User: The target is the DUF4258 domain-containing protein from Hyphomicrobiales.
Target sequence: MLKPVVYTDHANTVLLDRGLNPASVERVLREPQWIEPDRIDPAVVRYFGAVPERDGRYLRVAAVETPVNFRIASVFLDRRARPK
Starting antibody Fv, H: (VH) then L: (VL), each chain numbered sequentially: VH: QVQLLQSGAELVRPGSSVKISCKASGYTSYVQFFHWVKQRPGQGLEWIGQIFLNSGKAHYNGNFRDKATLTADKSSSTAYMHLSSLTSEDSAVYFCARLEPPLGAFLYWGQGTLVTVSA VL: DIQMTQSPASLSVSVGETVTITCRASENIEDLLIWYQQKQGKSPQLLVYAASKLADGVPSRFSGSGSGTQYSLKINSLQSEDFGSYYCQHNHGGQHTFGAGTKLEIK

This is the structural model for those sequences.
Amino acid sequence: MLKPVVYTDHANTVLLDRGLNPASVERVLREPQWIEPDRIDPAVVRYFGAVPERDGRYLRVAAVETPVNFRIASVFLDRRARPK
Amino acid sequence: QVQLLQSGAELVRPGSSVKISCKASGYTSYVQFFHWVKQRPGQGLEWIGQIFLNSGKAHYNGNFRDKATLTADKSSSTAYMHLSSLTSEDSAVYFCARLEPPLGAFLYWGQGTLVTVSA
Amino acid sequence: DIQMTQSPASLSVSVGETVTITCRASENIEDLLIWYQQKQGKSPQLLVYAASKLADGVPSRFSGSGSGTQYSLKINSLQSEDFGSYYCQHNHGGQHTFGAGTKLEIK
């Protein structure tokens, strides 16, 4: 049931720079641990999930859900995110 | 339009358990978090926990970790809450609510289920 | 965990008056502050999200403000249908803590 995921050039650059693959982004979108609205763009939602290969860190995926896809605006590894 | 319909009131004895349901209709988003909220008579709102419908993965307020168990049936868009080892402190109205991702808030609420624990 | 302190616990006011309810968080909650209204015997209803954004259909006499750790709900020119209970909530970091509530009663 996960819609196609579309990446911006910026999001792809961040994935490469951080050694992350799209599978991690898609897992967070498919099974988020929690979500928050974006403070700037009302269409953007921040999705959070653990990254097993990055020991104790959480991936924050900022994305817009459209009727046909998820468009990724940014990806960030966040040490400060707390699991519940 | 989105509606959340909860199961009916329960009258139960101390030490027993109860399972209440929350059925969603009018689904419009992939991401669905169902939340449960407790309200004792004359008291405020207390968050119990959340469940993600698609995966069945739940997270709890620590005060409820040994009291509540959340489950979901994706095919019927129904969330369940099981309350165990009931005491008089568990007598309350229990609401389900749906978090709306762009709002980050509970826009849609069920009508509430009254649970009364009586000797 | 982030604690929420809501005040006052109750208010007795007349139709046409203006009221302010406050909510303080023990940590910065990054504007992830929500206000609900609950009329007696009913489910809560969303008023404000993201500290200051009105939910659809909420009258403009309601407004939310604040940032960081301190937030307020203001109700201008109270109407008879505005009496009831009000709750703040934060949803920062996967927590969903409510304030203790404010009961707004007719004087």
Structures and outcomes alike are computed here, not measured by experiment. The first edit is L:G93V, in CDR-L3. What does it do?

Reply: This variant ranks higher than the starting design and becomes the incumbent. L:Gly93 hydrogen-bonds to target Glu36 through its backbone, and L:Val93 keeps that bond, since the edit changes only the side chain. Elsewhere two contacts disappear: the hydrogen bond from H:Ser29 to target Glu65, and the contact of L:Gln95 with target Lys84. The listed contacts therefore don't explain the gain. What can be said is that a small nonpolar side chain is compatible with this position.

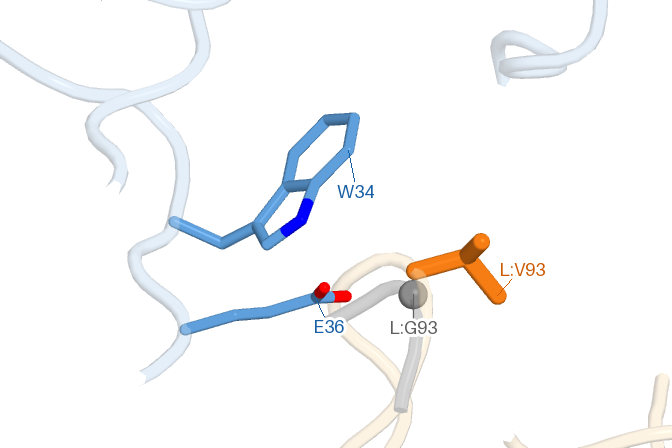
L:G93V beside target Trp34 and Glu36, with the old side chain in gray, the new one in orange and the target in blue. Only one of the repeated predictions is pictured each time, with dashes for its possible hydrogen bonds; the discussion ignores those that don't recur across predictions.

User: With L:Val93 in place, take H:P102L in CDR-H3. One nonpolar residue replaces another, but the side chain is longer.

Reply: It is predicted to be advantageous, and the incumbent now carries H:Leu102 as well. H:Pro102 only grazes target Pro37, Pro42 and Val45. H:Leu102 settles firmly against target Ala43 and Val45, probably because the longer side chain reaches them better. On the light chain, L:Glu30 also gains contact with target Arg39, its opposite in charge.

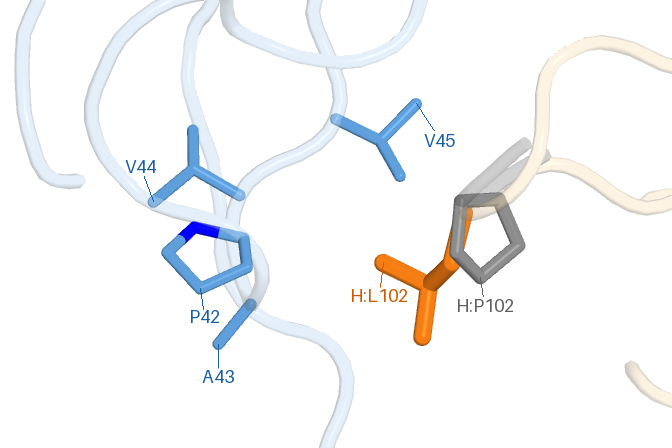
H:P102L beside target Pro42, Ala43, Val44 and Val45.

User: Back to CDR-L3, with L:H92Y. That trades an imidazole for a larger phenol.

Reply: The variant scores level with the incumbent, which stays as it is. L:His92 makes a hydrogen bond to target Glu36, while L:Tyr92 has only slight contact with that residue. L:Glu30 also loses its hold on target Arg39. Since the ranking hardly moves, the bond from L:His92 seems to be worth little by itself in these predictions, or else something the contacts don't show makes up for it.

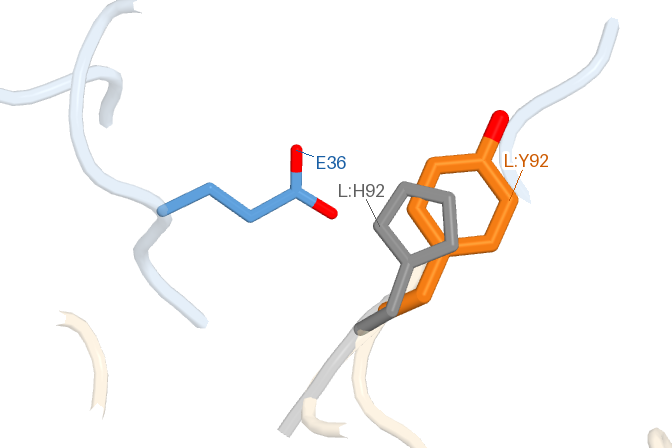
L:H92Y beside target Glu36.

User: Now CDR-H1, where H:F33S puts a small polar residue in place of a large aromatic one.

Reply: This one is predicted to be strongly damaging, so the incumbent keeps H:Phe33. The phenylalanine lies against target Pro32 and Ile35; the serine has no lasting contact with the target. H:Ser55 gains a hydrogen bond to target Glu31, but other contacts go: the bond from H:Gln50 to the backbone of target Gln33, the contact of H:Phe52 with target Arg30, and the bond from L:His92 to target Glu36. The likeliest reason is the loss of a large nonpolar surface that the small serine cannot replace.

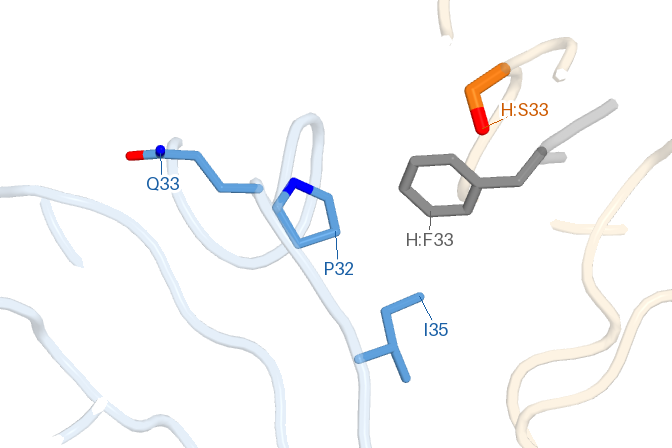
H:F33S beside target Pro32, Gln33 and Ile35.

User: What about H:P101I in CDR-H3, next to the new leucine?

Reply: It ranks lower than the incumbent, and H:Pro101 stays. Both side chains rest on target Ile35 and Val45, so the direct contacts look unchanged. Around them, H:Trp47 gains contact with target Lys84, while H:Leu102 lets go of target Val45. That last loss may contribute. Isoleucine is also the bulkier residue, and its size could disturb a closely fitted spot.

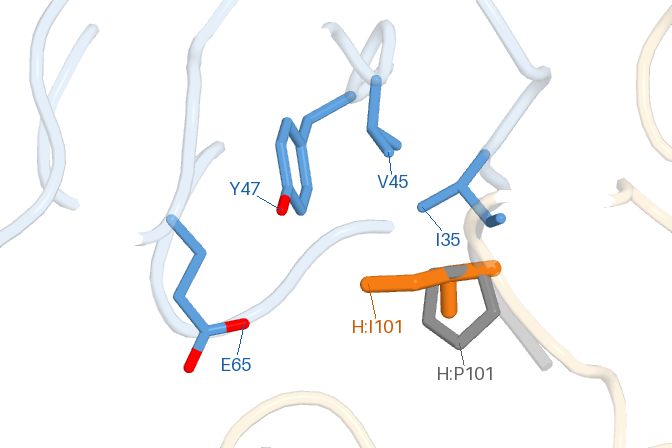
H:P101I beside target Ile35, Val45, Tyr47 and Glu65.

User: Next, three edits at once on the heavy chain: H:F33N in CDR-H1, with H:S55N and H:H59Y in CDR-H2.

Reply: Together they are expected to enhance affinity, and all three enter the incumbent. H:Asn33 has no steady contact with the target, so the contacts of H:Phe33 with target Pro32 and Ile35 are given up. H:Asn55 stays against target Glu31, as H:Ser55 did. H:Tyr59 now rests on target Gln33, where H:His59 had no lasting contact.

The neighbors shift too. H:Tyr30 gains target Lys3, and H:Val31 gains target Pro32 and Ile35, the two residues that H:Phe33 leaves. In exchange, H:Gln50 loses its hydrogen bond to the backbone of target Gln33, and H:Phe52 moves off target Arg30 and Glu31. The larger aromatic ring at H:59 may help, but the edits came together, so no single one can be credited.

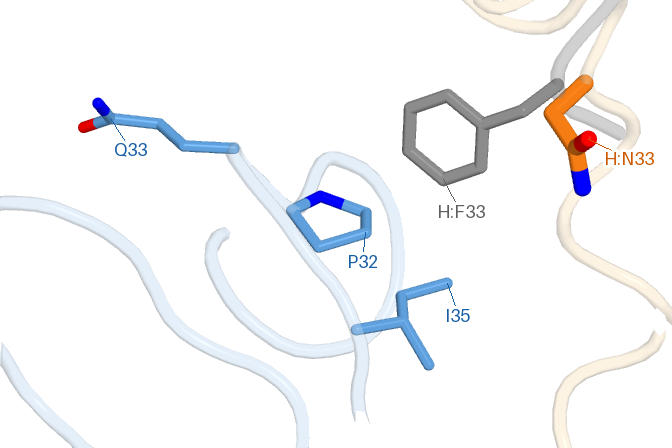
H:F33N beside target Pro32, Gln33 and Ile35.

User: On that new incumbent, combine H:Y59H, H:P101I and H:L103R. The last one brings a positive charge into CDR-H3.

Reply: The combination scores far below the incumbent, and none of it is kept. H:His59 makes only weak contact with target Gln33, where H:Tyr59 sits firmly. H:Ile101 touches target Ile35 as well as Val45, one residue more than H:Pro101 does. H:Arg103, like H:Leu103, only brushes target Pro37. H:Val31 loses target Ile35. The trio can't be separated here, though swapping a nonpolar leucine for a charged arginine is a plausible part of the cost.

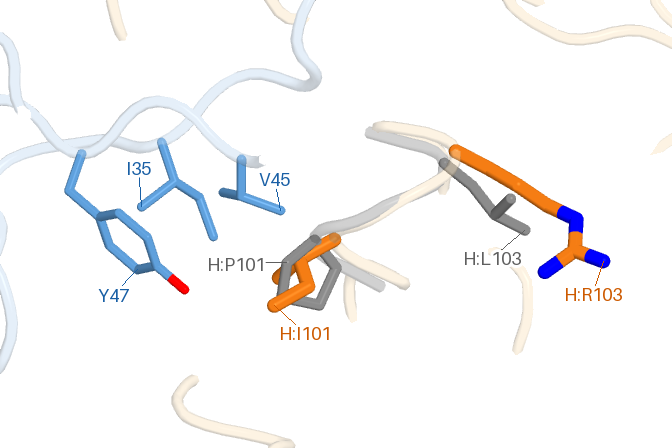
H:P101I and H:L103R beside target Ile35, Val45 and Tyr47.

User: Then take H:P101I by itself on this incumbent.

Reply: Alone, it is still predicted to bind worse, though the drop is smaller than for the trio. H:Pro101 meets target Val45, and H:Ile101 meets both Ile35 and Val45. More contact, then, goes with a lower rank, so contacts don't explain the result. The extra bulk of isoleucine remains a possible reason, as it was before the CDR-H1 and CDR-H2 edits.

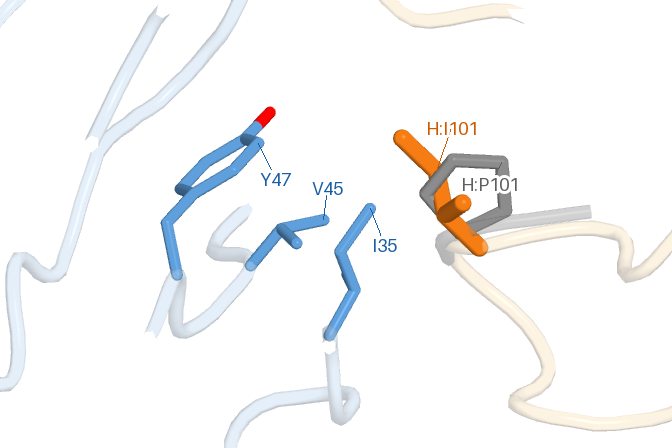
H:P101I on the updated incumbent, beside target Ile35, Val45 and Tyr47.

User: And H:Y59H with H:P101I and L:H92Y, which spreads the edits over both chains?

Reply: Predicted binding falls a long way, and the incumbent stands. The model does not settle on a reliable placement for this variant, so its new contacts can't be read. What is at stake is known from the incumbent: H:Tyr59 against target Gln33, H:Pro101 against target Val45, and the hydrogen bond from L:His92 to target Glu36. H:P101I ranks lower by itself, and L:H92Y was neutral in an earlier background, but how the loss divides among the three remains open.

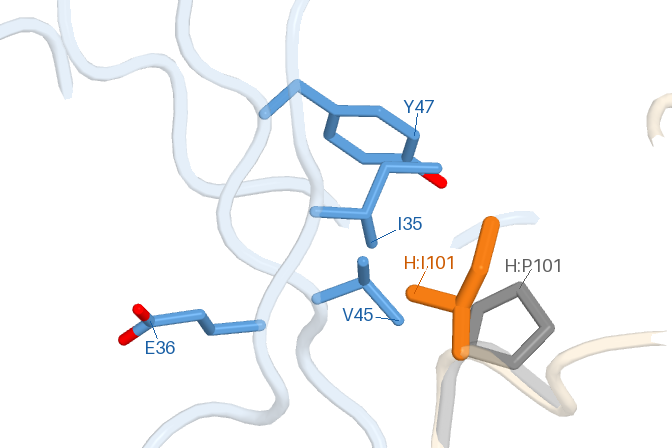
H:P101I laid onto the incumbent's pose, beside target Ile35, Glu36, Val45 and Tyr47.

User: H:N55R in CDR-H2 would set a positive charge near target Glu31. How does it fare?

Reply: Far below the incumbent, despite the attractive pairing of charges. H:Asn55 lies against target Glu31, but with arginine the predicted complex has no dependable arrangement, so no new contact can be named. Arginine is much larger than asparagine, and its size may outweigh any benefit from its charge.

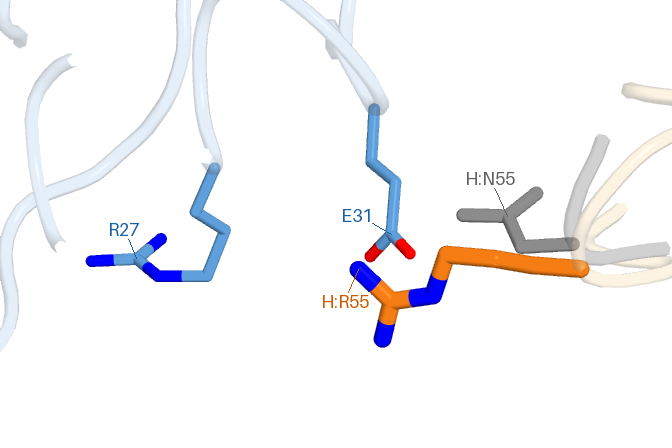
H:N55R laid onto the incumbent's pose, beside target Arg27 and Glu31.

User: Return to H:102 with H:L102F, which keeps the position nonpolar but adds an aromatic ring.

Reply: That is predicted to be severely damaging, so H:Leu102 remains. The surprise is that H:Phe102 touches the same target residues, Ala43 and Val45. L:Asp1 even gains contact with target Lys84, while H:Val31 loses Ile35. The contacts alone don't account for so large a drop; a bulky ring may simply fit this spot less well than leucine's slimmer side chain.

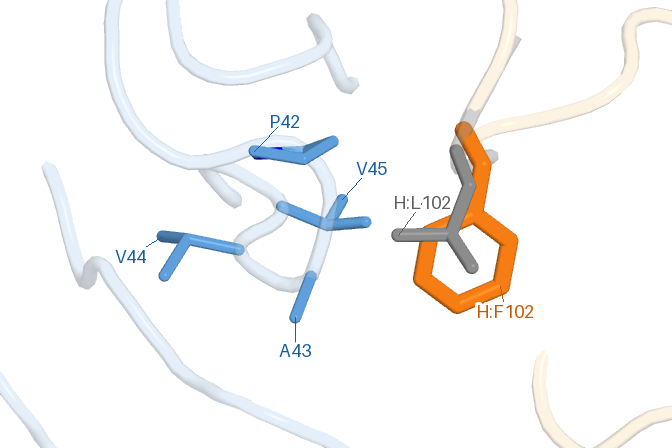
H:L102F beside target Pro42, Ala43, Val44 and Val45.

User: If isoleucine is one option at H:101, tryptophan is a much larger one. What of H:P101W?

Reply: It ranks much lower than the incumbent, a heavier penalty than isoleucine alone brings. H:Pro101 rests on target Val45; with H:Trp101 the model offers no trustworthy binding pose, so its contacts are unknown. Both replacements are bulkier than proline and both rank lower, which fits the idea of limited room here without proving it.

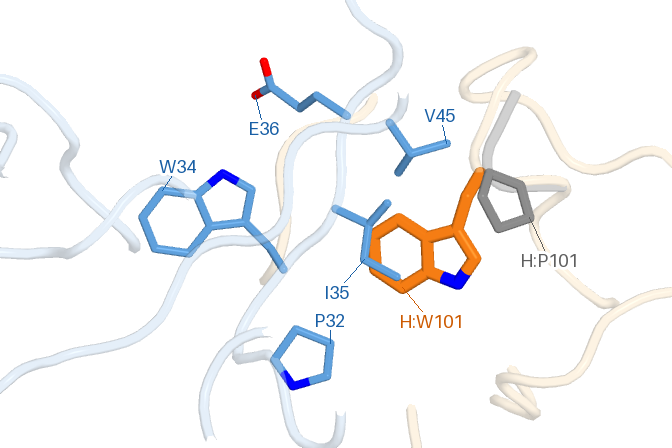
H:P101W laid onto the incumbent's pose, beside target Pro32, Trp34, Ile35, Glu36 and Val45.

User: Another three-part variant: H:N55S, H:P101I and L:H92Y.

Reply: Expected affinity is reduced, and the incumbent is unchanged. H:Ser55 has only faint contact with target Glu31, and L:Tyr92 likewise with target Glu36, where L:His92 hydrogen-bonds. H:Ile101 reaches target Ile35, Val45 and Tyr47.

There are gains elsewhere: H:Gln50 hydrogen-bonds to the backbone of target Gln33, H:Phe52 meets Glu31, and H:Leu99 meets Ile35. Against them, H:Tyr30 loses Lys3, H:Val31 loses Ile35 and H:Phe52 loses Gln33. H:P101I lowers the rank by itself, so it may account for part of the result, but the variant doesn't isolate it.

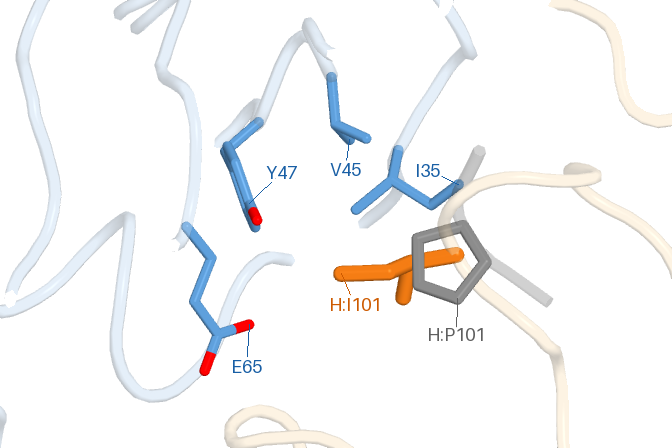
H:P101I, from the three-part variant, beside target Ile35, Val45, Tyr47 and Glu65.

User: H:L103G strips the side chain from a CDR-H3 residue. Does that matter?

Reply: Very much, by prediction: the variant lands far below the incumbent. Yet H:Leu103 only skims target Pro37, so little direct contact is at risk. With glycine, the placement on the target is no longer reliable. Perhaps the leucine's nonpolar bulk supports the antibody's own loop more than it grips the target, but the contacts can't confirm that.

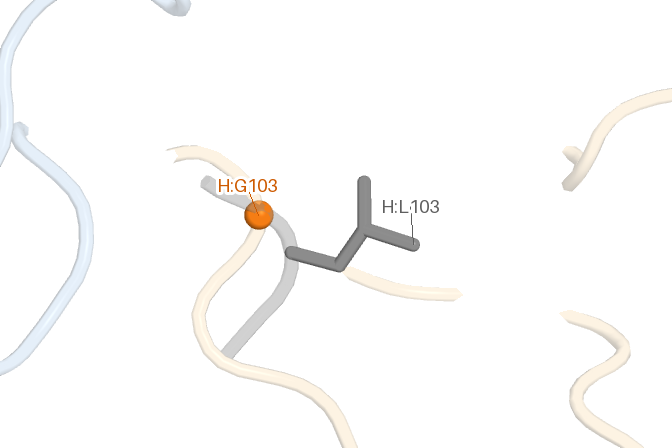
H:L103G, with no target residue close enough to be drawn.

User: And H:L102K, which gives H:102 a long side chain with a positive charge?

Reply: It is predicted to be tolerated, with a rank about equal to the incumbent's, so H:Leu102 stays. H:Lys102 keeps contact with target Ala43 but loses Val45. A long, flexible side chain seems to suit this position whether or not it ends in a charge, in contrast to the rigid ring of phenylalanine.

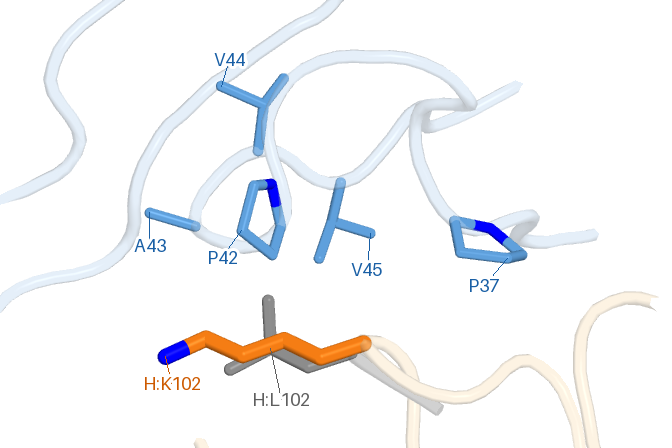
H:L102K beside target Pro37, Pro42, Ala43, Val44 and Val45.

User: H:T28K, at the edge of CDR-H1, is another positive charge, this time near target Glu65.

Reply: This variant is predicted to bind far worse, and the incumbent holds. H:Thr28 has just a light touch on target Glu65. Opposite charges might suggest a gain from lysine, but the predicted complex loses its well-defined pose, so no such pairing can be claimed, and the contacts don't explain the drop.

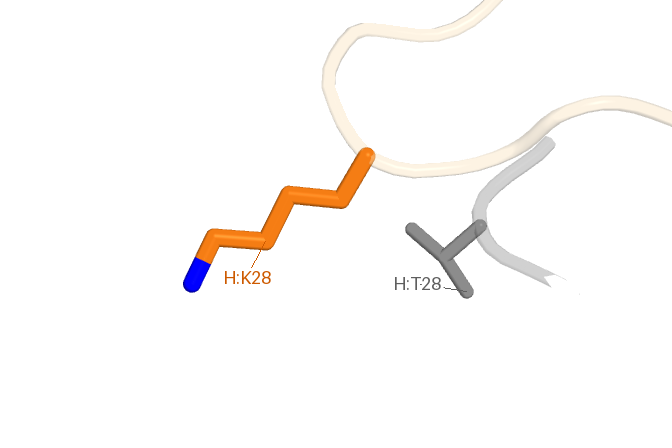
H:T28K laid onto the incumbent's pose, with no target residue close enough to be drawn.

User: Which design stands at the end, then?

Reply: The best is the incumbent formed by the three-part heavy-chain variant. It carries L:G93V, H:P102L, H:F33N, H:S55N and H:H59Y, and it ranks far above the starting design, with a confidently predicted interface.
Final design, H: then L: VH: QVQLLQSGAELVRPGSSVKISCKASGYTSYVQNFHWVKQRPGQGLEWIGQIFLNNGKAYYNGNFRDKATLTADKSSSTAYMHLSSLTSEDSAVYFCARLEPLLGAFLYWGQGTLVTVSA VL: DIQMTQSPASLSVSVGETVTITCRASENIEDLLIWYQQKQGKSPQLLVYAASKLADGVPSRFSGSGSGTQYSLKINSLQSEDFGSYYCQHNHVGQHTFGAGTKLEIK

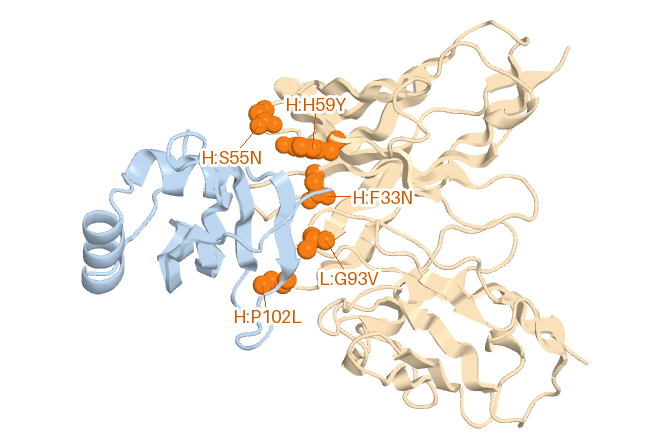
The whole final complex, with the target in pale blue, the antibody in pale orange and the side chains that differ from the start as orange spheres.

User: What does this target want from a binder?

Reply: The predictions favor a heavy chain that covers target Lys3, Arg30 to Gln33, Ile35, Ala43, Val45, Glu65 and Phe70, with a light chain that holds Glu36, Pro37 and Arg39.

In CDR-H3, keep proline at H:101: isoleucine ranks lower in both backgrounds where it is tested alone, even with equal or greater contact, and tryptophan does much worse. At H:102, choose a long, flexible side chain, leucine or lysine, and avoid phenylalanine. Keep leucine at H:103, because glycine is strongly disfavored and arginine appears only in a losing combination.

In CDR-H2, a small polar residue suits H:55 beside Glu31, while arginine is a poor choice. Tyrosine at H:59 gives contact with Gln33, though its own share of the gain is unproven. In CDR-H1, serine at H:33 does badly in the earlier background, whereas asparagine works alongside the two CDR-H2 edits. H:Tyr30 and H:Val31 carry much of the contact there and were never varied, so the case for keeping them rests on contacts alone. Lysine at H:28 is best avoided.

On the light chain, valine is favored at L:93, where the backbone bonds to Glu36. L:92 accepts histidine or tyrosine, at least in the earlier background. L:Glu30 and L:Asp31 form predicted salt bridges with Arg39, and L:Leu32 covers Pro37; these too are untested by edits.

Two cautions apply throughout. Added contact does not guarantee a better rank, as H:101 shows, and a positive charge placed near an acidic target residue is no sure gain, as H:N55R and H:T28K show.